The target is a YwqK family antitoxin from a Verrucomicrobiaceae toxin-antitoxin system.

Target sequence: MKQLLLATLTVLMMLTSCSKPKEVDYAKLKMVNNLLSDPDTKKPFTGISRDFHPDGKLKSEFPIKDGVFHGTVKEWYANGKPYAETEWVNGERTGRNMEWKESGEPYQERVYDKDRIVSEKKF

Starting nanobody, numbered sequentially along the chain: QVKLQQSGGGLVQPGGSLRLSCAASESISDFYSLGWYRQAPGNQRELVATIFGERYIKYADSVKGRFTISRDNAKNTVYLQMNNLEPGDTAVYYCNLDIGVGGEPYEDYWGQGTQVTVSS

This is the structural model for those sequences.
């Protein structure tokens, strides 16, 4: 009874969580009028898009809003270590960019203002 | 070190077309930012067009609908097709490639620059 109630509530909460971001493989998105778009509806995509290395490991994670990058883009080497993290606002790099060597050591930090590099530090 | 060799610039009348090429000495088949920047006299270098994450293409507002960025991985070359050129497009154009290779430091690579002049 208690575990069945808990399982029912968990299922209902998952079913009522309609605000969960859409997810799509990056390879399926199309550029339509300079916007990353659903290939079937041709409408700009909003959600999380992921790309993968040939071995199936996560390569990139792209937060997308209205067909442009918006949020933190994350990228990984094939060995699973971070490659880059880049802040995007409305399709422009704005904020922090951090890059690592394949060894996992920090390589470079940049700050962007609308795709302009305004500061840079190499480690 | 990756070396970038640019070609295709020159003098053109308004409304004309040019195609810029940027040939890399190494493979560009790993996806990263592949882009074109320009710098007019007295200005900072600005983004013109970029391919990021293979499929994300961004253009500067001033060139949308007139310029097209593309790549040919077999030739290790990035292109900028420039149509309907205007005097305001006059600048030195630079290609920039962020080529992610395993075991290598992550670096920007810049071409030598090519002059584009649109007569007024």
């Amino acid at each position: 009874m208690k575990q069945l109630l808990l399982a029912t509530l968990t299922v209902l909460m998952m079913l009522t969580s309609c605000s969960k971001p859409k997810e799509v493989d990056y390879a399926k998105l199309k550029m339509v009028n300079n916007l990353l778009s659903d290939p079937d509806t041709k409408k700009p995509f909003t959600g999380i898009s992921r790309d993968f290395h040939p071995d199936g490991k996560l390569k990139s994670e792209f937060p997308i809003k209205d067909g442009v990058f918006h949020g933190t883009v994350k990228e990984w080497y094939a060995n699973g270590k971070p490659y880059a993290e880049t802040e995007w606002v409305n399709g422009e790099r704005t904020g922090r960019n951090m890059e690592w060597k394949e060894s996992g050591e920090p390589y470079q930090e940049r700050v962007y203002d609308k795709d302009r590099i305004v500061s840079e530090k190499k480690f | 070190q990756v070396k970038l060799q640019q070609s295709g610039g020159g003098l053109v009348q308004p409304g004309g077309s040019l195609r810029l090429s940027c040939a890399a000495s190494e493979s560009i088949s790993d996806f990263y930012s592949l882009g074109w920047y320009r710098q007019a006299p007295g200005n900072q270098r600005e983004l013109v067009a970029t391919i990021f994450g293979e499929r994300y293409i961004k253009y500067a507002d001033s060139v949308k609908g007139r310029f097209t960025i593309s790549r040919d991985n077999a030739k290790n070359t990035v292109y900028l097709q420039m149509n309907n050129l205007e005097p305001g497009d006059t600048a030195v154009y630079y290609c920039n490639l962020d080529i992610g290779v395993g075991g290598e430091p992550y670096e920007d690579y810049w071409g030598q620059g090519t002059q584009v002049t649109v007569s007024s």

No binder here has been made or tested, so all structures and outcomes are predictions.

## Round 1: Positions 31, 52 and 58

Binder Phe52 meets target Tyr26, Phe69, Val73 and Trp88, binder Lys58 touches target Gly91, and binder Phe31 has no steady partner. Is p.Phe31Tyr + p.Phe52Ser + p.Lys58Leu a help, a hindrance, or neither?

Result: A large predicted hindrance, so the start remains the running best. No reliable binding arrangement emerges. Losing the Phe52 ring may be responsible, though the mutations are not separated.

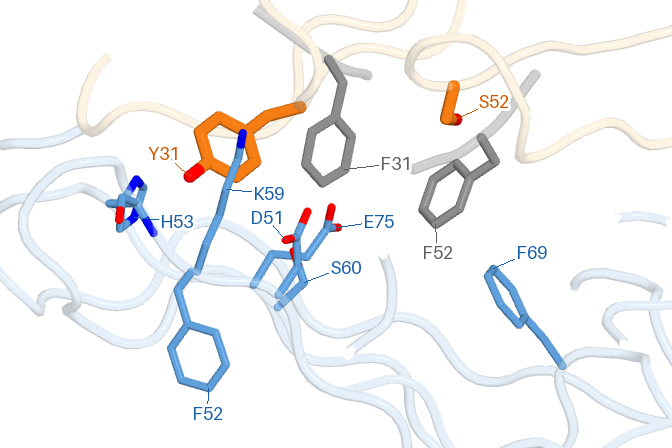
p.Phe31Tyr + p.Phe52Ser overlaid on the earlier pose, with old side chains gray, new ones orange, and target residues, including Phe69 and Glu75, blue. The close-ups each come from a single predicted structure, whose polar contacts are dashed; only those that persist from model to model count as bonds in the text.

## Round 2: Positions 53, 58 and 103

Binder Gly53 and Gly103 make backbone hydrogen bonds to target Tyr26 and Glu102 respectively; Lys58 touches target Gly91. Would p.Gly53Tyr + p.Lys58Phe + p.Gly103Asp outcompete the running best?

Result: Plausibly not; they are modelled as evenly matched, and nothing is kept. Tyr53 nestles against target Tyr26, Phe62, Phe69, Val73 and Glu75, but fading contacts at the other two positions may offset that.

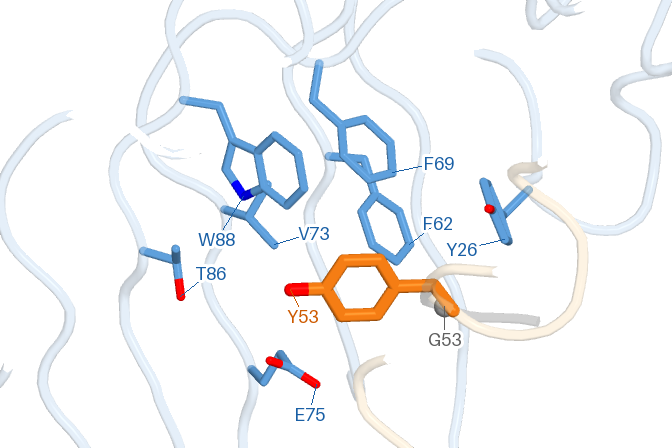
p.Gly53Tyr among target Tyr26, Phe62 and Phe69.

## Round 3: Positions 53, 55 and 105

Binder Gly53 bonds to target Tyr26, Arg55 engages target Tyr26 and Ala27, and Pro105 rests on target Tyr107. With p.Gly53Phe + p.Arg55Pro + p.Pro105Val, does the binder hold on any differently?

Result: Yes, it is predicted to hold far better, becoming the running best. The pose shifts, and Phe53 lies against target Tyr26, Phe62, Phe69, Val73 and Glu75. Pro55 meets target Tyr26, Met31 and Leu36, while Val105 touches target Lys101 and Tyr107. Covering more nonpolar surface probably helps, but no single mutation can take the credit.

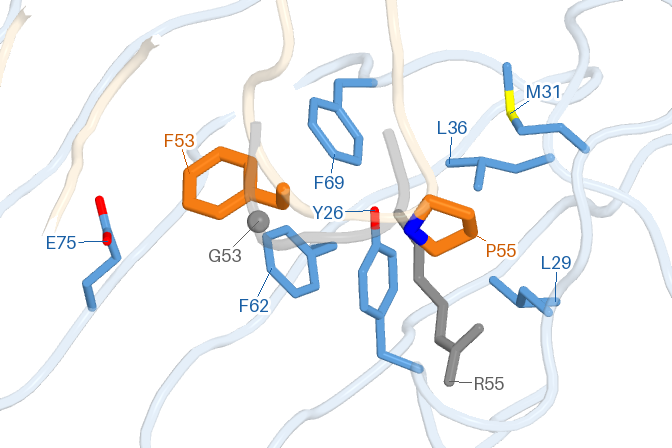
p.Gly53Phe + p.Arg55Pro beside target Tyr26, Met31, Leu36 and Phe69.

## Round 4: Positions 56 and 57

Binder Tyr56 sits among target Met31, Leu36, Val68, Phe69 and Trp88, while Ile57 grazes target Met31. What is your verdict on p.Tyr56Trp + p.Ile57Glu?

Result: A large computed hindrance, and both are dropped. Trp56 keeps those partners and adds target Gly91; Glu57 stays peripheral. Binder Tyr106 loses target Tyr83, but the contacts hardly explain so large a decline.

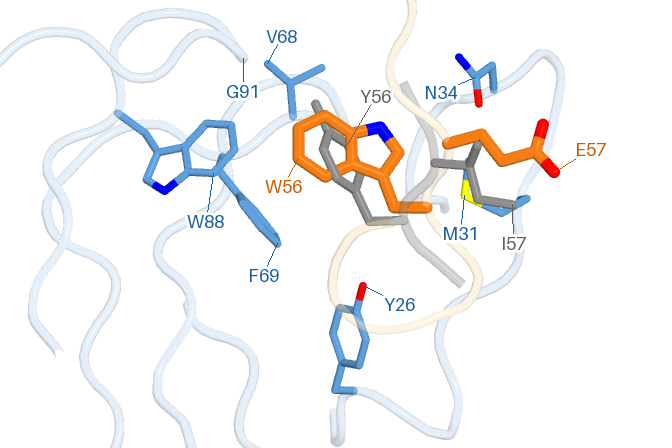
p.Tyr56Trp + p.Ile57Glu near target Met31, Phe69 and Trp88.

## Round 5: Position 59

Binder Tyr59 leans on target Asn34. Would p.Tyr59Arg outcompete the running best?

Result: No, it is expected to lose. Arg59 hydrogen-bonds to the same asparagine, which may not repay the cost of bringing a charge there.

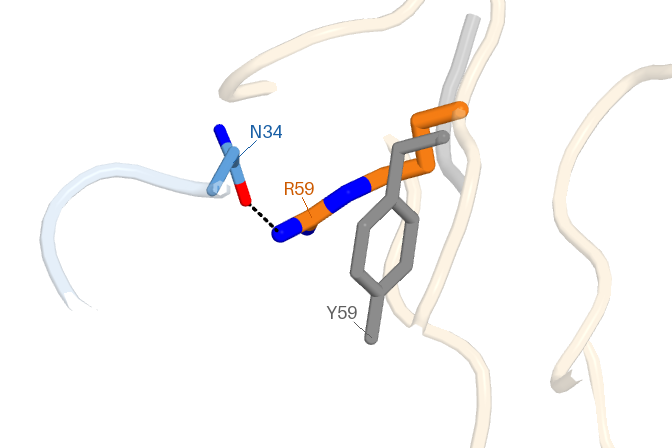
p.Tyr59Arg beside target Asn34.

## Round 6: Position 56

Binder Tyr56 covers the hydrophobic patch around target Leu36 and Phe69. Does p.Tyr56Thr change the binder's hold?

Result: Yes, the predicted hold is far weaker, so tyrosine stays. Thr56 hydrogen-bonds to target Tyr26 but retains only Phe69 from that patch. It seems too short to span the surface.

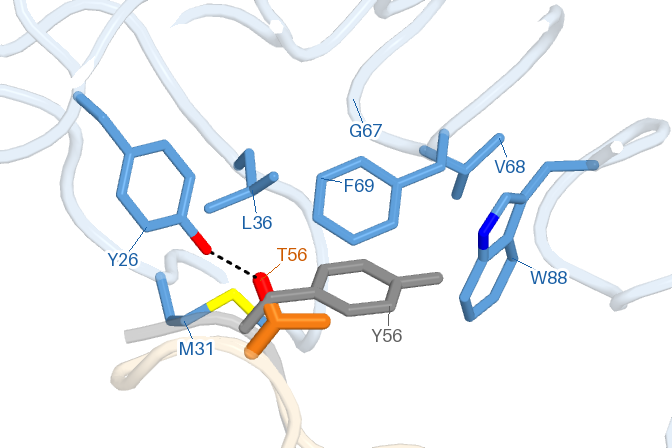
p.Tyr56Thr with target Tyr26, Leu36 and Phe69.

## Round 7: Position 98

Binder Asp98, in CDR3, forms a salt bridge with target Arg110 but lies near target Glu99. Does p.Asp98Asn help, hinder, or neither?

Result: A large predicted help, giving a new running best. Asn98 only brushes target Arg110, while binder Asp30 gains a salt bridge to target Lys59 and binder Tyr106 settles against target Glu75. Removing repulsion between the two acids probably outweighs the lost bridge.

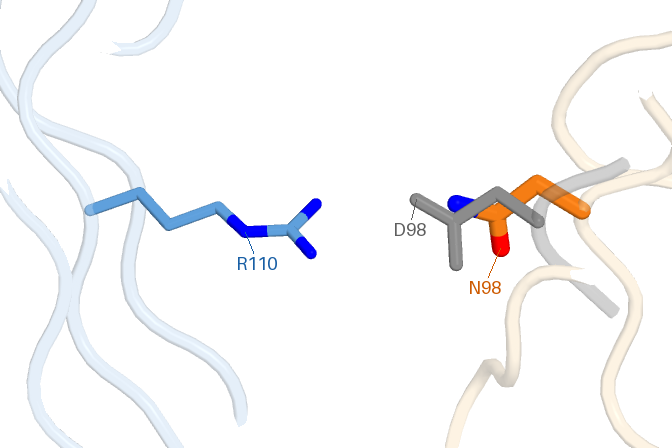
p.Asp98Asn beside target Arg110.

## Round 8: Positions 30, 54 and 56

Binder Asp30 pairs with target Lys59, Glu54 grazes target Tyr26, and Tyr56 covers the hydrophobic patch. Would p.Asp30Trp + p.Glu54Phe + p.Tyr56Leu beat the running best?

Result: No, it is predicted to lose heavily. Phe54 reaches target Phe62, but Trp30 finds no steady partner and Leu56 keeps only target Phe69. The pose shifts, and binder Phe53 loses target Tyr26 and Val73, suggesting that CDR2 is partly unseated.

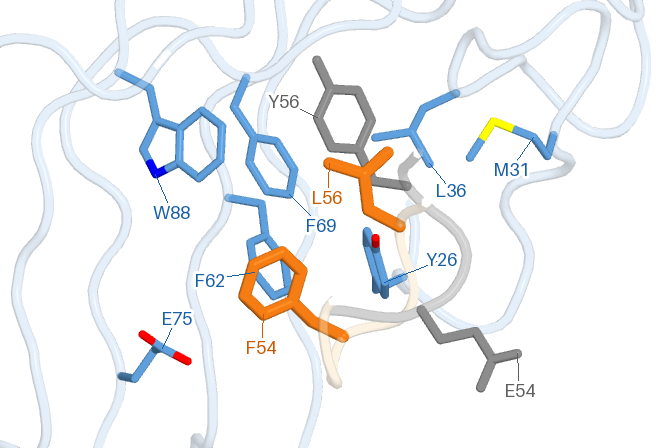
p.Glu54Phe + p.Tyr56Leu near target Tyr26, Phe62 and Phe69.

## Round 9: Positions 98 and 106

Binder Asn98 brushes target Arg110, while Tyr106 hydrogen-bonds to target Glu75 and touches target Tyr83 and Glu99. Does p.Asn98Asp + p.Tyr106Asp alter the hold?

Result: Yes, the modelled hold weakens greatly, and neither is kept. Asp98 has no steady contact, and Asp106 turns to target Tyr107 and Lys122. Two added acids probably suit this glutamate-bearing surface poorly, and a ring is lost too.

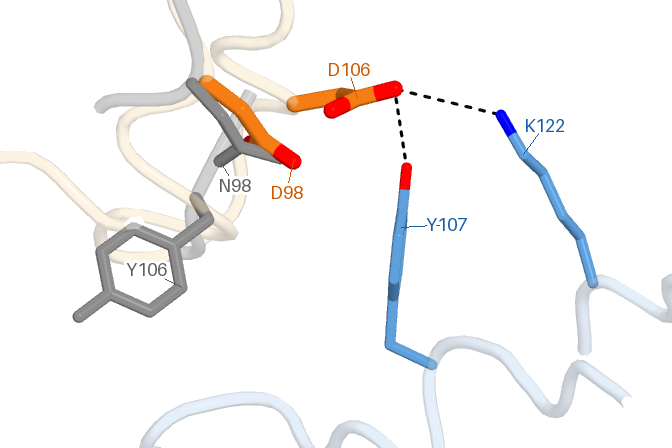
p.Asn98Asp + p.Tyr106Asp with target Tyr107 and Lys122, the old binder overlaid on the new pose.

## Round 10: Positions 57 and 108

Binder Ile57 grazes target Met31, and Asp108 forms a salt bridge with target Arg110. Is p.Ile57Thr + p.Asp108Tyr a help, a hindrance, or neither?

Result: A large predicted hindrance, so both are discarded. The binder cannot be placed reliably. Removing the bridging acid is a possible cause, though Thr57 may contribute.

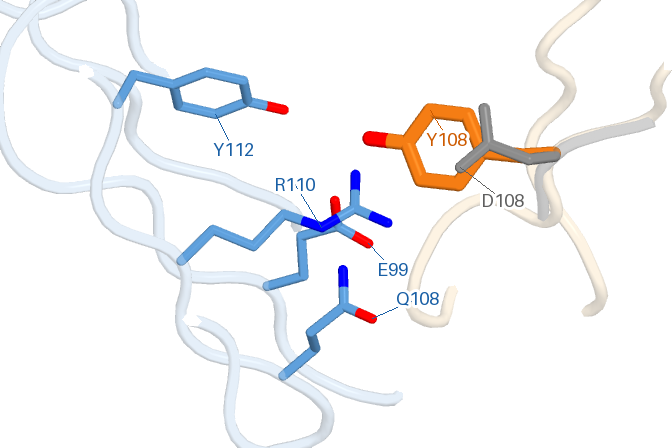
p.Asp108Tyr overlaid on the earlier pose near target Glu99 and Arg110.

## Round 11: Position 107

Binder Glu107 hydrogen-bonds to target Tyr107. Would p.Glu107Val outcompete the running best?

Result: Plausibly not; the predictions are about level, and glutamate stays. Val107 makes no lasting contact, so that bond appears dispensable.

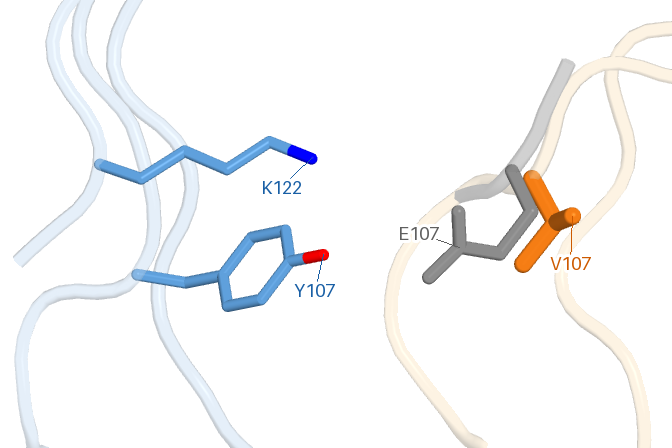
p.Glu107Val near target Tyr107 and Lys122.

## Round 12: Positions 52 and 106

Binder Phe52 now rests on target Trp88 and Arg93, and Tyr106 hydrogen-bonds to target Glu75. With p.Phe52Leu + p.Tyr106Phe, does the binder hold on differently?

Result: Yes, its computed hold is much poorer, and both are dropped. Leu52 retains only target Trp88. Phe106 keeps target Tyr83 and Glu99 and gains target Tyr107 but, lacking a hydroxyl, loses the Glu75 bond. Either loss could matter.

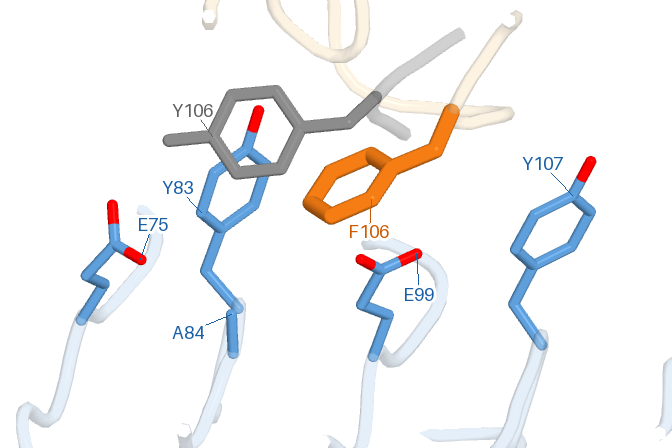
p.Tyr106Phe among target Glu75, Tyr83 and Glu99.

## Round 13: Position 56

Besides covering the hydrophobic patch, binder Tyr56 hydrogen-bonds to the backbone of target Gly91. What is your verdict on p.Tyr56Pro?

Result: A large predicted hindrance, so tyrosine remains. No dependable pose is found. Proline removes the aromatic ring and may also distort the loop.

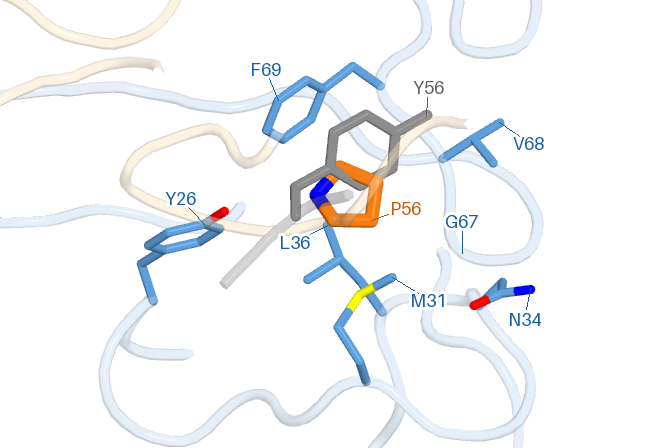
p.Tyr56Pro overlaid on the earlier pose near target Met31, Leu36 and Phe69.

## Round 14: Position 52

Binder Phe52 lies against target Trp88 and Arg93. Would p.Phe52Met outcompete the running best?

Result: No, it is expected to lose by a wide margin. Met52 keeps only target Trp88, and the binder's salt bridges to target Lys59 and Glu92 disappear. A flexible chain seems a poor substitute for a flat ring against tryptophan and arginine.

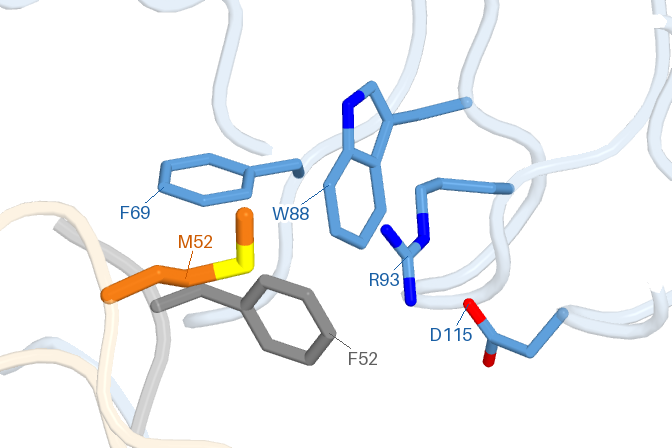
p.Phe52Met beside target Trp88 and Arg93.

## Round 15: Position 59

Binder Tyr59 still leans on target Asn34. Does p.Tyr59Leu change the hold?

Result: Not really; predicted binding is about the same, and tyrosine stays. Leu59 scarcely reaches the asparagine, suggesting that arginine's earlier problem lies in its charge or shape more than in the missing ring.

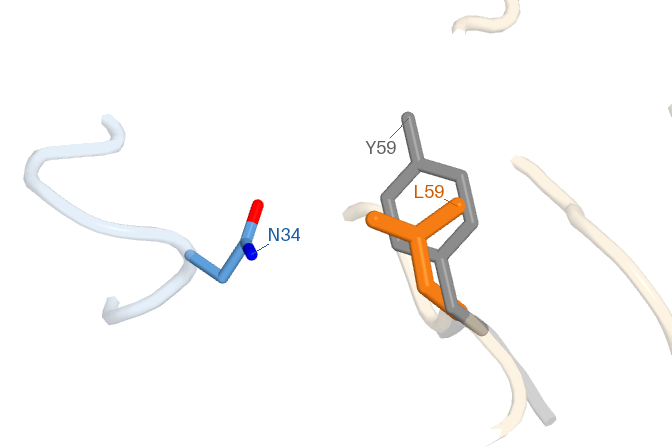
p.Tyr59Leu beside target Asn34.

## Round 16: Positions 55 and 105

Binder Pro55 touches target Tyr26, Met31 and Leu36, while Val105 touches target Lys101 and Tyr107. Does p.Pro55Lys + p.Val105Pro help, hinder, or neither?

Result: A predicted help, and this becomes the running best. Lys55 hydrogen-bonds to the backbone of target Tyr26, Ala27 and Leu29, whose carbonyls plausibly suit its positive charge. The restored Pro105 keeps valine's partners, and binder Glu107 gains a salt bridge to target Lys122. Either mutation may contribute.

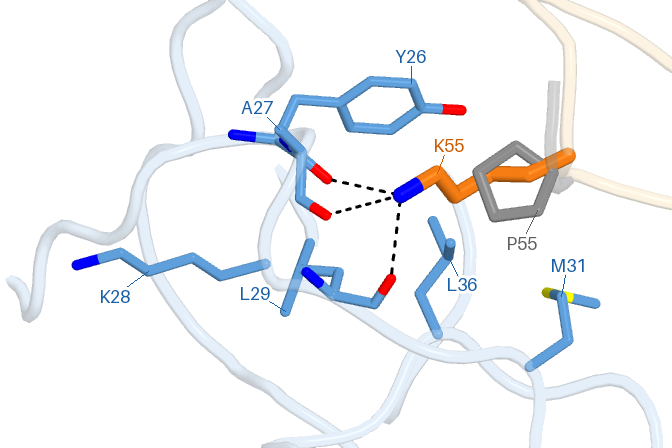
p.Pro55Lys with target Tyr26, Ala27 and Leu29.

## Round 17: Position 52

Binder Phe52 still contacts target Trp88 and Arg93. Would p.Phe52Ile beat the running best?

Result: No, it is predicted to lose. Ile52 only skims target Tyr26 and Trp88, and framework contacts with target Arg93 and Asp115 vanish. Hydrophobicity without a ring again appears insufficient.

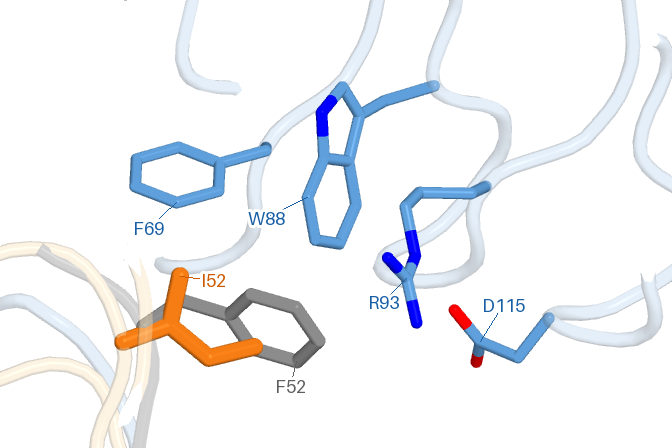
p.Phe52Ile near target Trp88, Arg93 and Asp115.

## What this target wants

The best design overall comes from round 16, carries p.Gly53Phe + p.Arg55Lys + p.Asp98Asn, and is predicted to bind far better than the start.

Final sequence: QVKLQQSGGGLVQPGGSLRLSCAASESISDFYSLGWYRQAPGNQRELVATIFFEKYIKYADSVKGRFTISRDNAKNTVYLQMNNLEPGDTAVYYCNLNIGVGGEPYEDYWGQGTQVTVSS

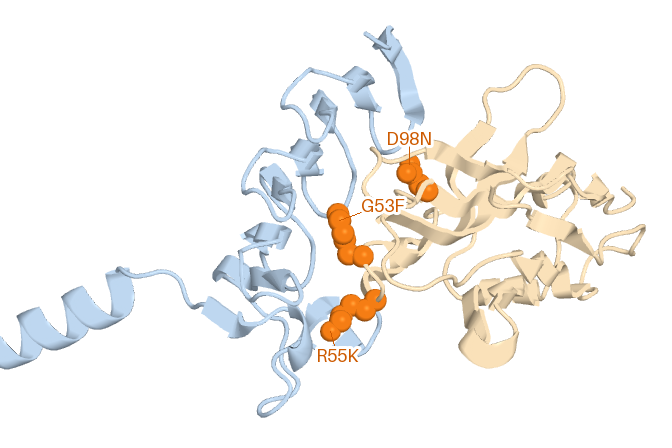
The final complex, target pale blue and binder pale orange, with side chains that differ from the start as orange spheres.

The predictions favor an aromatic CDR2: Phe52 against target Trp88 and Arg93, Phe53 among target Tyr26, Phe62 and Phe69, and Tyr56 across target Met31, Leu36, Val68 and Phe69. Binder Lys55 adds hydrogen bonds to the target's backbone, although neither it nor Phe53 is assessed alone.

In CDR3, they favor neutral Asn98 over an acid near target Glu99. Combined mutations suggest also keeping binder Tyr106 against target Glu75, and binder Asp108 paired with target Arg110. Leucine at binder position 59 and valine at 107 appear tolerated.

On the binder, the predictions discourage nonaromatic replacements at 52 or 56, arginine at 59, and a return to aspartate at 98.